# Side-chain changes in a minibinder against FliL

The target is the flagellar protein FliL from Rhodobacterales.

Target sequence: MGHEPPSRPTEYVPVAFVPLETLIVSLGSEASGQHLIVTAELEVDPDYAAEVTTLSPRVLDVLNSYLRVVALEELSEPTSLIRMRAQMLRRIQVVTGAGRVRDLLITQFVVN

Starting binder sequence: SKDDKYIFEFNERREQVSKNKIRVRLSFLFRYKGSKKSLEAEYDDIYDADDDLSKIRAERLKEFAKKLKEFLKEQ

Co-folded model of the target and the binder:
Amino acid sequence: MGHEPPSRPTEYVPVAFVPLETLIVSLGSEASGQHLIVTAELEVDPDYAAEVTTLSPRVLDVLNSYLRVVALEELSEPTSLIRMRAQMLRRIQVVTGAGRVRDLLITQFVVN
Amino acid sequence: SKDDKYIFEFNERREQVSKNKIRVRLSFLFRYKGSKKSLEAEYDDIYDADDDLSKIRAERLKEFAKKLKEFLKEQ
């Protein structure tokens, strides 16, 4: 019986999702009138889901602080979402500790 | 210029279709405020649960970005 290695999916790793409250950030002055709206979920190891959920207010504070500082300049190019997602994920991982948050899933990203 | 106001929207919707299949719809919109012209794209596909959705999202965003560059040249 000649076998290739079994063709199976990438090892299934259990995952939980921790939803974040929607962030709304004003871009520039009130006179500019644009806002950034971000809704996201954290992809986490289920073993850490409760701890990460408890940290959600701190995560939101860090993301809000980041977005308030950088969003106006970053969003001069509408495709900056890729870079912003990476930067947001990095800051989340600093707050939550290594190995707990695997990814940031942005489900809504609106500039209007 | 940086002062040009625009609307950009990205949404992702996920739906379990079967035991190991997930429908993922990615919607993109760009329009300058005050313009009647817009660029829209929707990527609506069914994936296996073990597909790398993060890579797919990144690829779709890059695809939209390319279309947007061409769209902006036409303005």

All structures and binding outcomes described here are computed predictions rather than measurements.

## F8D and D50S

Phe8, on the binder's first strand, lies against target Pro78 and Phe109 and pairs backbones with Val111; binder loop residue Asp50 has no lasting contact. The mutant is predicted to destabilize the complex severely, so the starting design remains the running best. No reliable pose emerges, plausibly because aspartate brings a charge to a nonpolar patch.

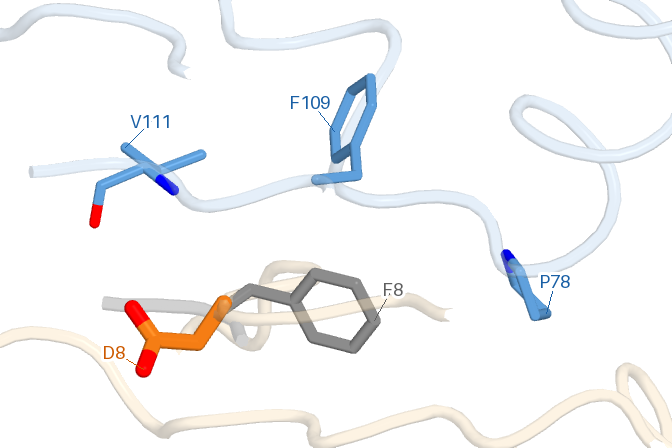
F8D near target Pro78, Phe109 and Val111, with the old side chain gray, the new orange and target residues blue. Dashes in these pictures mark polar contacts in a single prediction; a bond that most other predictions lack is treated as absent in the text.

## K5E and D50N

Both changes fall in binder loops, where Lys5 touches target Ser32 and Gln34 and hydrogen-bonds to the Ser32 backbone. Predicted affinity hardly moves, and neither change is kept. Glu5 retains only the Gln34 contact and Asn50 grazes target Thr10, suggesting that the lysine's hydrogen bond is dispensable.

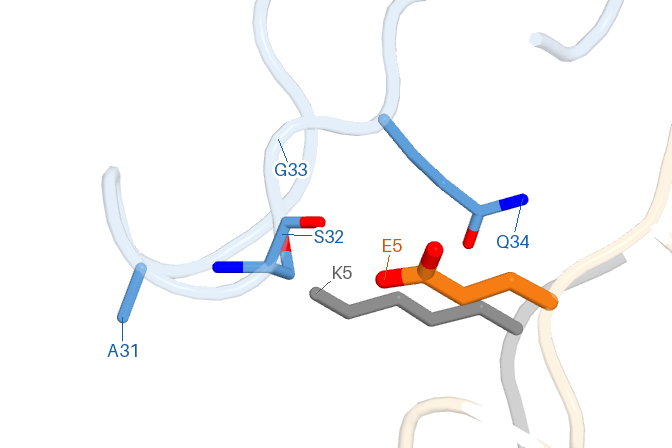
K5E beside target Ser32 and Gln34.

## K5Q and Y6N

Binder Lys5 changes alongside Tyr6, a first-strand residue that touches target Pro78 and Val111 and hydrogen-bonds to Gln34 and the Leu75 backbone. Predicted affinity decreases. Gln5 still meets Gln34, but Asn6 only brushes target Val111 and Asn112. A small amide probably cannot replace the ring's nonpolar surface.

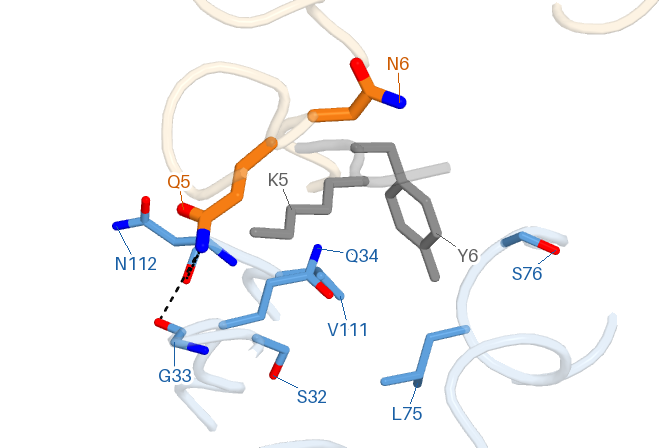
Y6N and K5Q near target Ser32, Gln34, Leu75 and Val111.

## Y6F and S54T

Binder Tyr6 loses the hydroxyl that reaches the backbone of target Leu75, while helix residue Ser54, hydrogen-bonded to target Asp103, gains a methyl group. Predicted affinity increases greatly, and this mutant becomes the running best.

Phe6 keeps the backbone bond to target Gln34 and settles among Leu72, Leu75, Ser76 and Val111, while Thr54 preserves the Asp103 bond. A plain phenyl ring may suit this largely nonpolar pocket, but the contributions of the two changes cannot be separated.

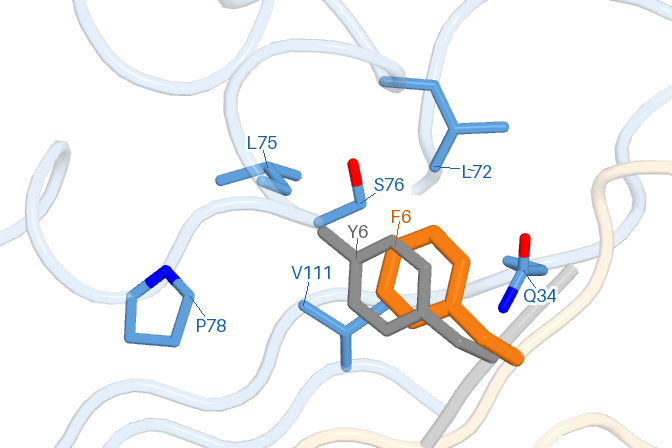
Y6F among target Leu72, Leu75, Ser76 and Val111.

## F6I and R14S

Binder Phe6 occupies that pocket, and Arg14, farther along the strand, touches target Phe17 and Leu105 and forms a salt bridge with Glu41. Replacing both is predicted to be highly damaging. Ile6 holds the backbone bond but loses the pocket contacts, and Ser14 scarcely reaches Leu105. Lost packing at either position could be responsible.

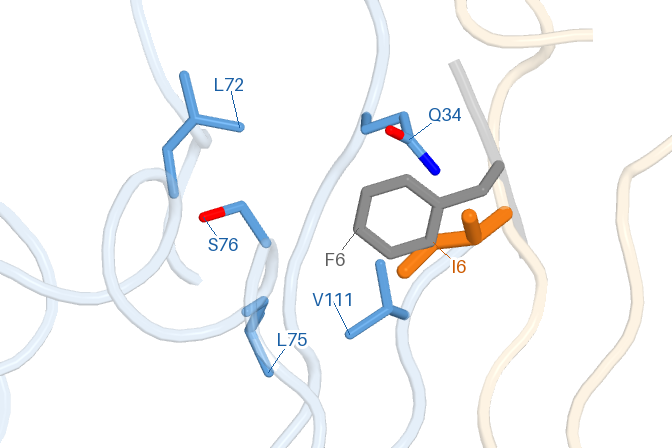
F6I beside target Leu72, Leu75 and Val111.

## F6T and A58I

Threonine replaces the binder's pocket-filling Phe6, and isoleucine replaces helix residue Ala58, which touches target Ile82. A large decrease in predicted affinity follows. Ile58 still meets Ile82, whereas Thr6 merely skims target Val111, so the vacated pocket is the likelier cause.

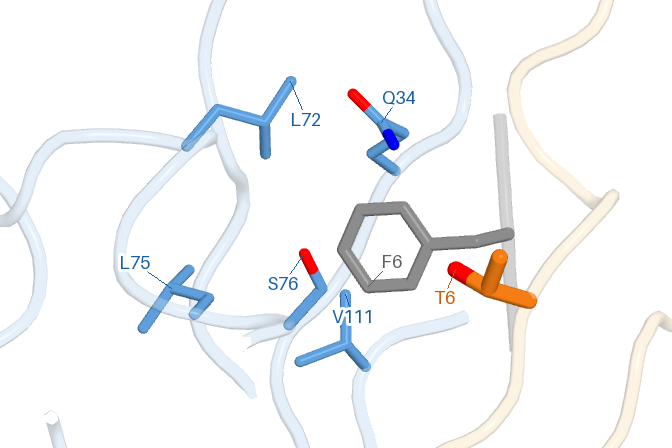
F6T near target Gln34, Leu72, Leu75 and Val111.

## R57F and L61T

On the binder's helix, Arg57 only grazes target Leu105, while Leu61 rests on target Pro78, Leu81 and Ile82. Together the changes are predicted to stabilize the complex, and both join Y6F and S54T in the running best.

Phe57 now covers target Leu81, Ile82 and Arg85, and the smaller Thr61 retains Pro78 and Ile82. The ring seems to take over nonpolar surface that the leucine gives up, so the changes may be complementary.

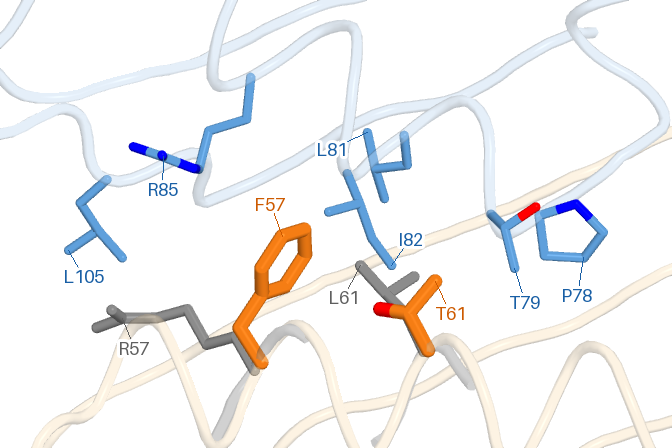
L61T and R57F facing target Pro78, Leu81, Ile82 and Arg85.

## N20D and F30K

Binder Asn20 sits in a loop without a steady partner, and Phe30, on the second strand, touches target Ser76. The pair is predicted to be tolerated, without gain, and is not kept. Asp20 stays free and Lys30 hydrogen-bonds to the Ser76 backbone, perhaps compensating for the ring.

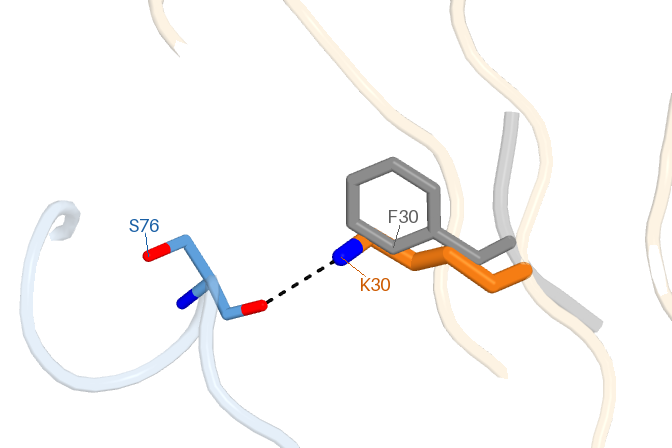
F30K beside target Ser76.

## A49L and E63Q

Neither Ala49, in a binder loop, nor Glu63, on its helix, consistently touches the target. Predicted affinity is essentially unchanged, and the running best stands. Leu49 reaches target Val13 while Gln63 remains unengaged; this extra contact outside the main site apparently adds little.

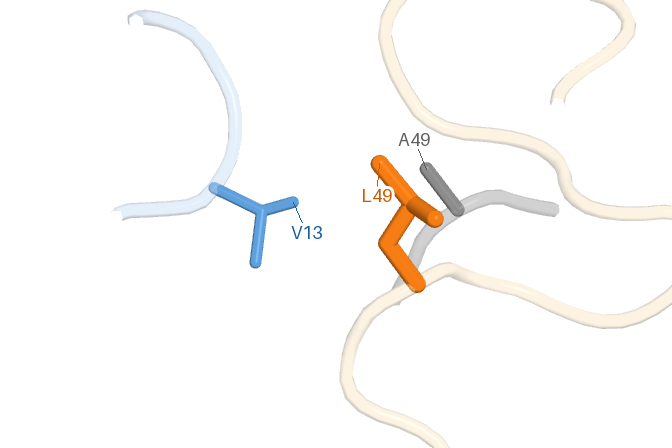
A49L next to target Val13.

## F6P and A65G

Proline replaces binder Phe6 in its pocket, and glycine replaces helix residue Ala65, which lies against target Pro78. The mutant is predicted to destabilize the complex. Pro6 makes only glancing contact with target Gln34 and Val111, as Gly65 does with Pro78. Beyond lost packing, proline may disturb the strand and glycine may loosen the helix.

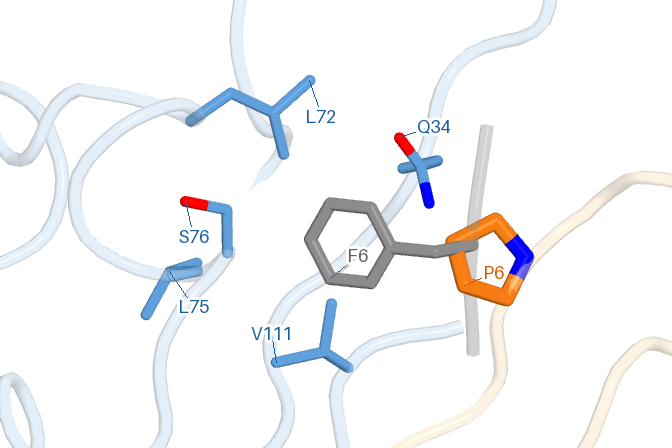
F6P near target Gln34, Leu75 and Val111.

## F57R and A58L

Binder Phe57, covering target Leu81, Ile82 and Arg85, reverts to arginine, while its neighbour Ala58, also against Ile82, becomes leucine. There is little change in predicted affinity, and neither is adopted. Arg57 lies close to the like-charged Arg85 but forms a salt bridge with target Asp103, and Leu58 rests on Ile82. The bridge or the larger leucine may offset the missing ring.

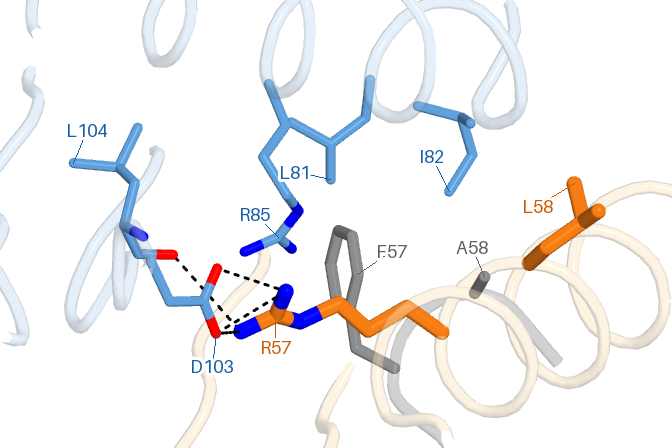
F57R and A58L near target Ile82, Arg85 and Asp103.

## N11V and R14L

On the binder's first strand, Asn11 lightly touches target Thr107 and Gln108, and Arg14 lies on target Leu105. Predicted affinity decreases sharply. Val11 makes only marginal contact and Leu14 still meets Leu105. Binder Glu12 loses its backbone bond to Thr107, but tolerated mutants lose it too, so the contacts offer no clear explanation.

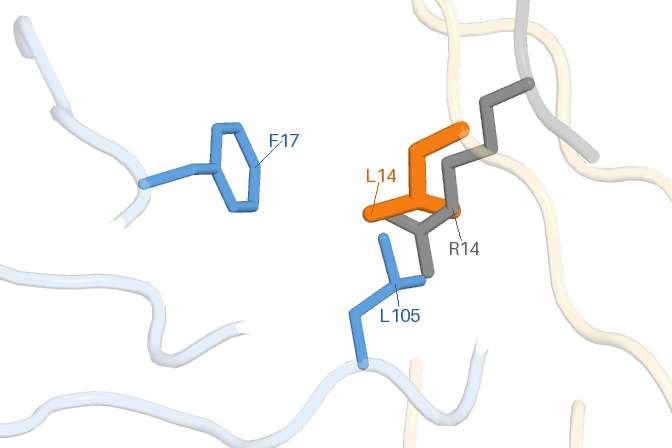
R14L beside target Phe17 and Leu105.

## N20K and K33T

Of these binder loop residues, Asn20 has no regular partner and Lys33 just brushes target Gln34 and Asn112. The combination is predicted to be severely damaging. The mutant cannot be placed reliably on the target, a result that such sparse original contacts do not explain.

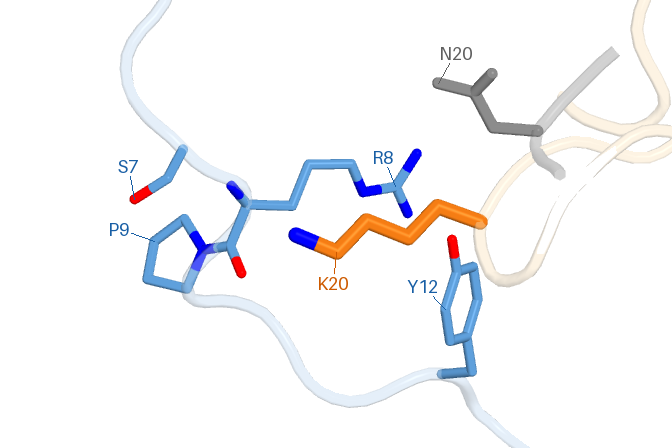
N20K, laid onto the earlier design's pose, near target Ser7, Arg8, Pro9 and Tyr12.

## F6Y and N20Y

The binder's pocket residue Phe6 and unengaged Asn20 both become tyrosine. Predicted affinity stays about level, leaving the running best in place. Tyr6 touches target Val111 and regains its bond to the Leu75 backbone, while Tyr20 reaches target Pro9 and Glu11. Either ring may therefore serve at position 6, unless the new loop contacts mask a cost.

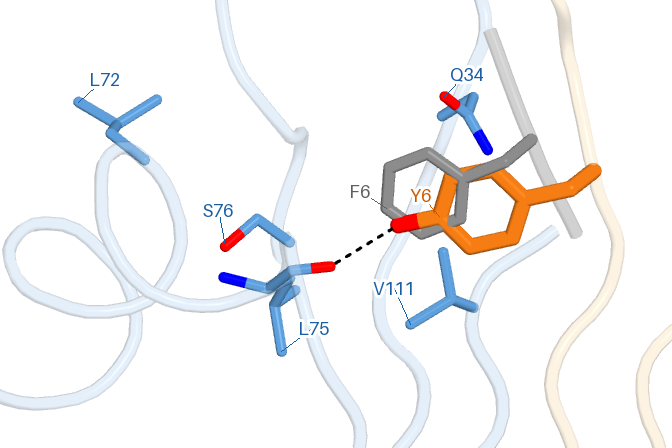
F6Y among target Gln34, Leu75 and Val111.

## F30Y and T61F

Binder Phe30 touches target Ser76, and helix residue Thr61 sits against target Pro78 and Ile82. Enlarging both is predicted to destabilize the complex greatly. Tyr30 loses steady contact, and although Phe61 adds target Leu81, binder Phe8 parts from Pro78. A ring at position 61 may crowd the neighbouring aromatics, though F30Y could also contribute.

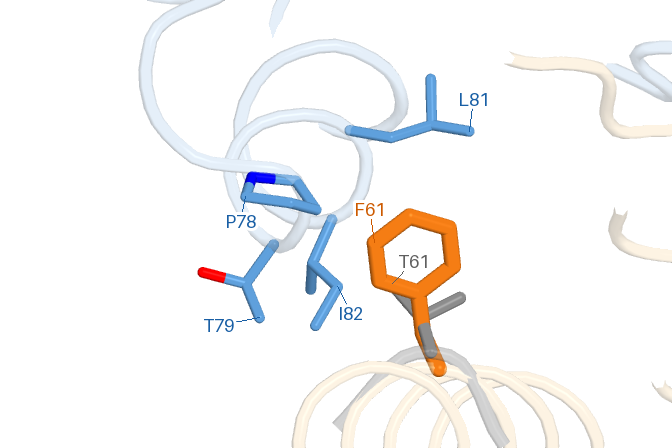
T61F facing target Pro78, Leu81 and Ile82.

## L29S and K36P

Leu29, on the binder's second strand, and Lys36, in a binder loop, make no persistent target contact. These changes are predicted to be tolerated but are not carried forward. Ser29 and Pro36 also stay off the interface, which probably explains the neutral result.

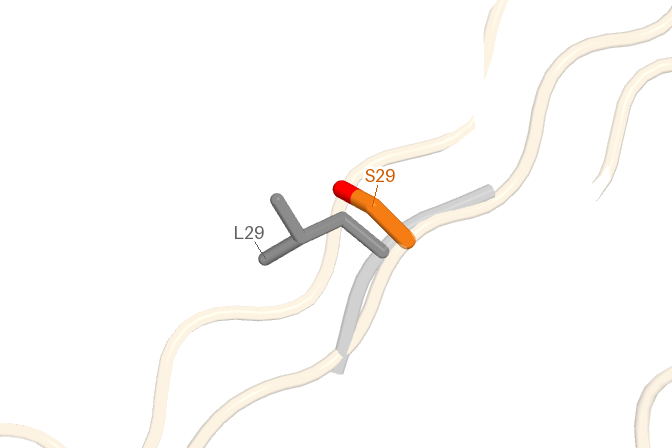
L29S, with no target residue close enough to be drawn.

## F8S and T54K

Binder Phe8 lies on target Pro78 and Phe109, while binder Thr54 touches target Arg85 and hydrogen-bonds to Asp103. The mutant shows a decrease in predicted affinity. Ser8 keeps the backbone pairing with target Val111 but lacks the ring's contacts; Lys54 touches Asp103 and bonds to the backbone of target Arg102. Strand pairing alone seems unable to replace aromatic packing.

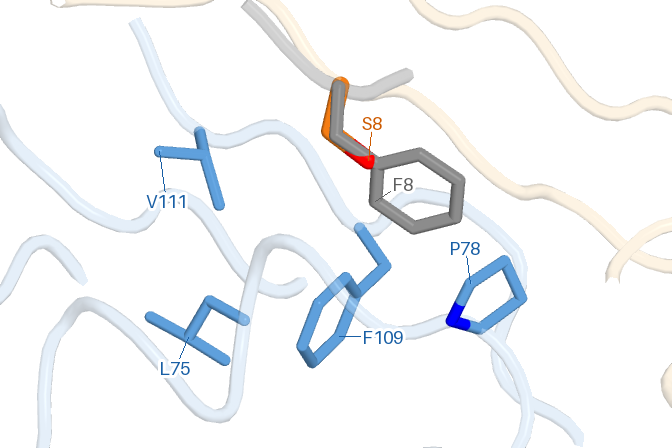
F8S near target Pro78, Phe109 and Val111.

## F8I and E12I

Isoleucine replaces both binder Phe8, over target Pro78 and Phe109, and binder Glu12, which touches target Leu105 and pairs backbones with Thr107. Predicted affinity decreases steeply, and no dependable pose results. Isoleucine generally suits strands, so the missing flat ring or the lost glutamate is a likelier cause than backbone preference.

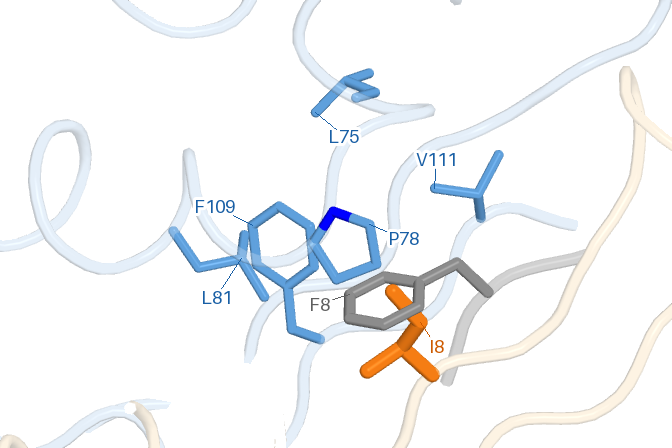
F8I near target Pro78, Leu81, Phe109 and Val111.

## F57Y and A65T

On the binder's helix, Phe57 covers target Leu81, Ile82 and Arg85, and Ala65 meets target Pro78. This mutant is predicted to be very damaging. Tyr57 retains only Arg85, and Thr65 shifts to target Thr79. The added hydroxyls and bulk may unseat the helix from this nonpolar surface, although neither change is tested alone.

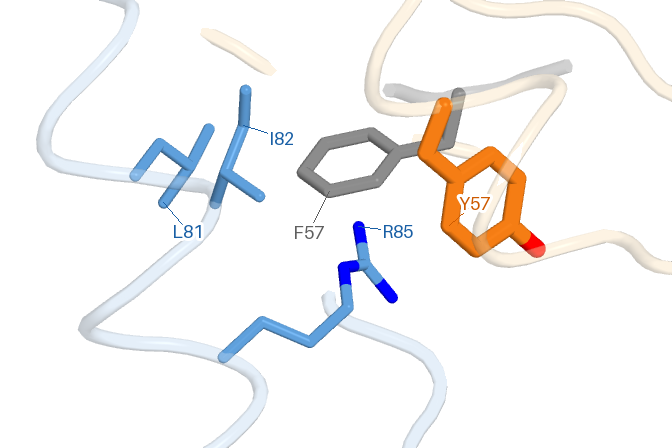
F57Y beside target Leu81, Ile82 and Arg85.

## Y6F, S54T, R57F and L61T together

The best design overall carries these four changes, and its predicted affinity is far above that of the start.

Final binder sequence: SKDDKFIFEFNERREQVSKNKIRVRLSFLFRYKGSKKSLEAEYDDIYDADDDLTKIFAERTKEFAKKLKEFLKEQ

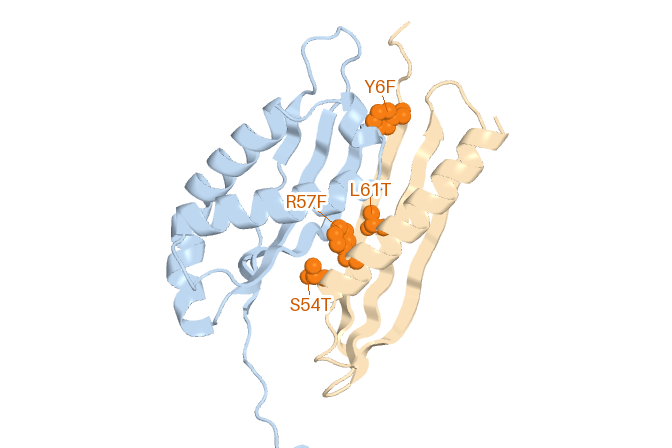
The final complex, with the target pale blue, the binder pale orange and the side chains changed by Y6F, S54T, R57F and L61T as orange spheres.

The predictions favor a binder strand whose residues 8, 10 and 12 pair backbones with target Val111, Phe109 and Thr107. That strand does best with aromatic side chains: phenylalanine, or possibly tyrosine, at position 6 beside target Leu72 and Leu75, and phenylalanine at position 8 over target Pro78 and Phe109. Binder Phe10, never varied, covers target Leu81, Ile106 and Phe109.

On the binder's helix, the favored combination is Thr54 bonding to target Asp103, Phe57 against target Leu81 and Ile82, and compact Thr61 and Ala65 near target Pro78. Arginine is tolerated at binder position 57 when paired with Leu58, and added loop contacts bring no evident gain.

Because every mutant combines changes, the cautions remain inferences. The predictions argue against non-aromatic residues at binder positions 6 and 8 and, less firmly, against replacing Arg14, placing a ring at 61, adding hydroxyls at 57 and 65, or combining N20K with K33T.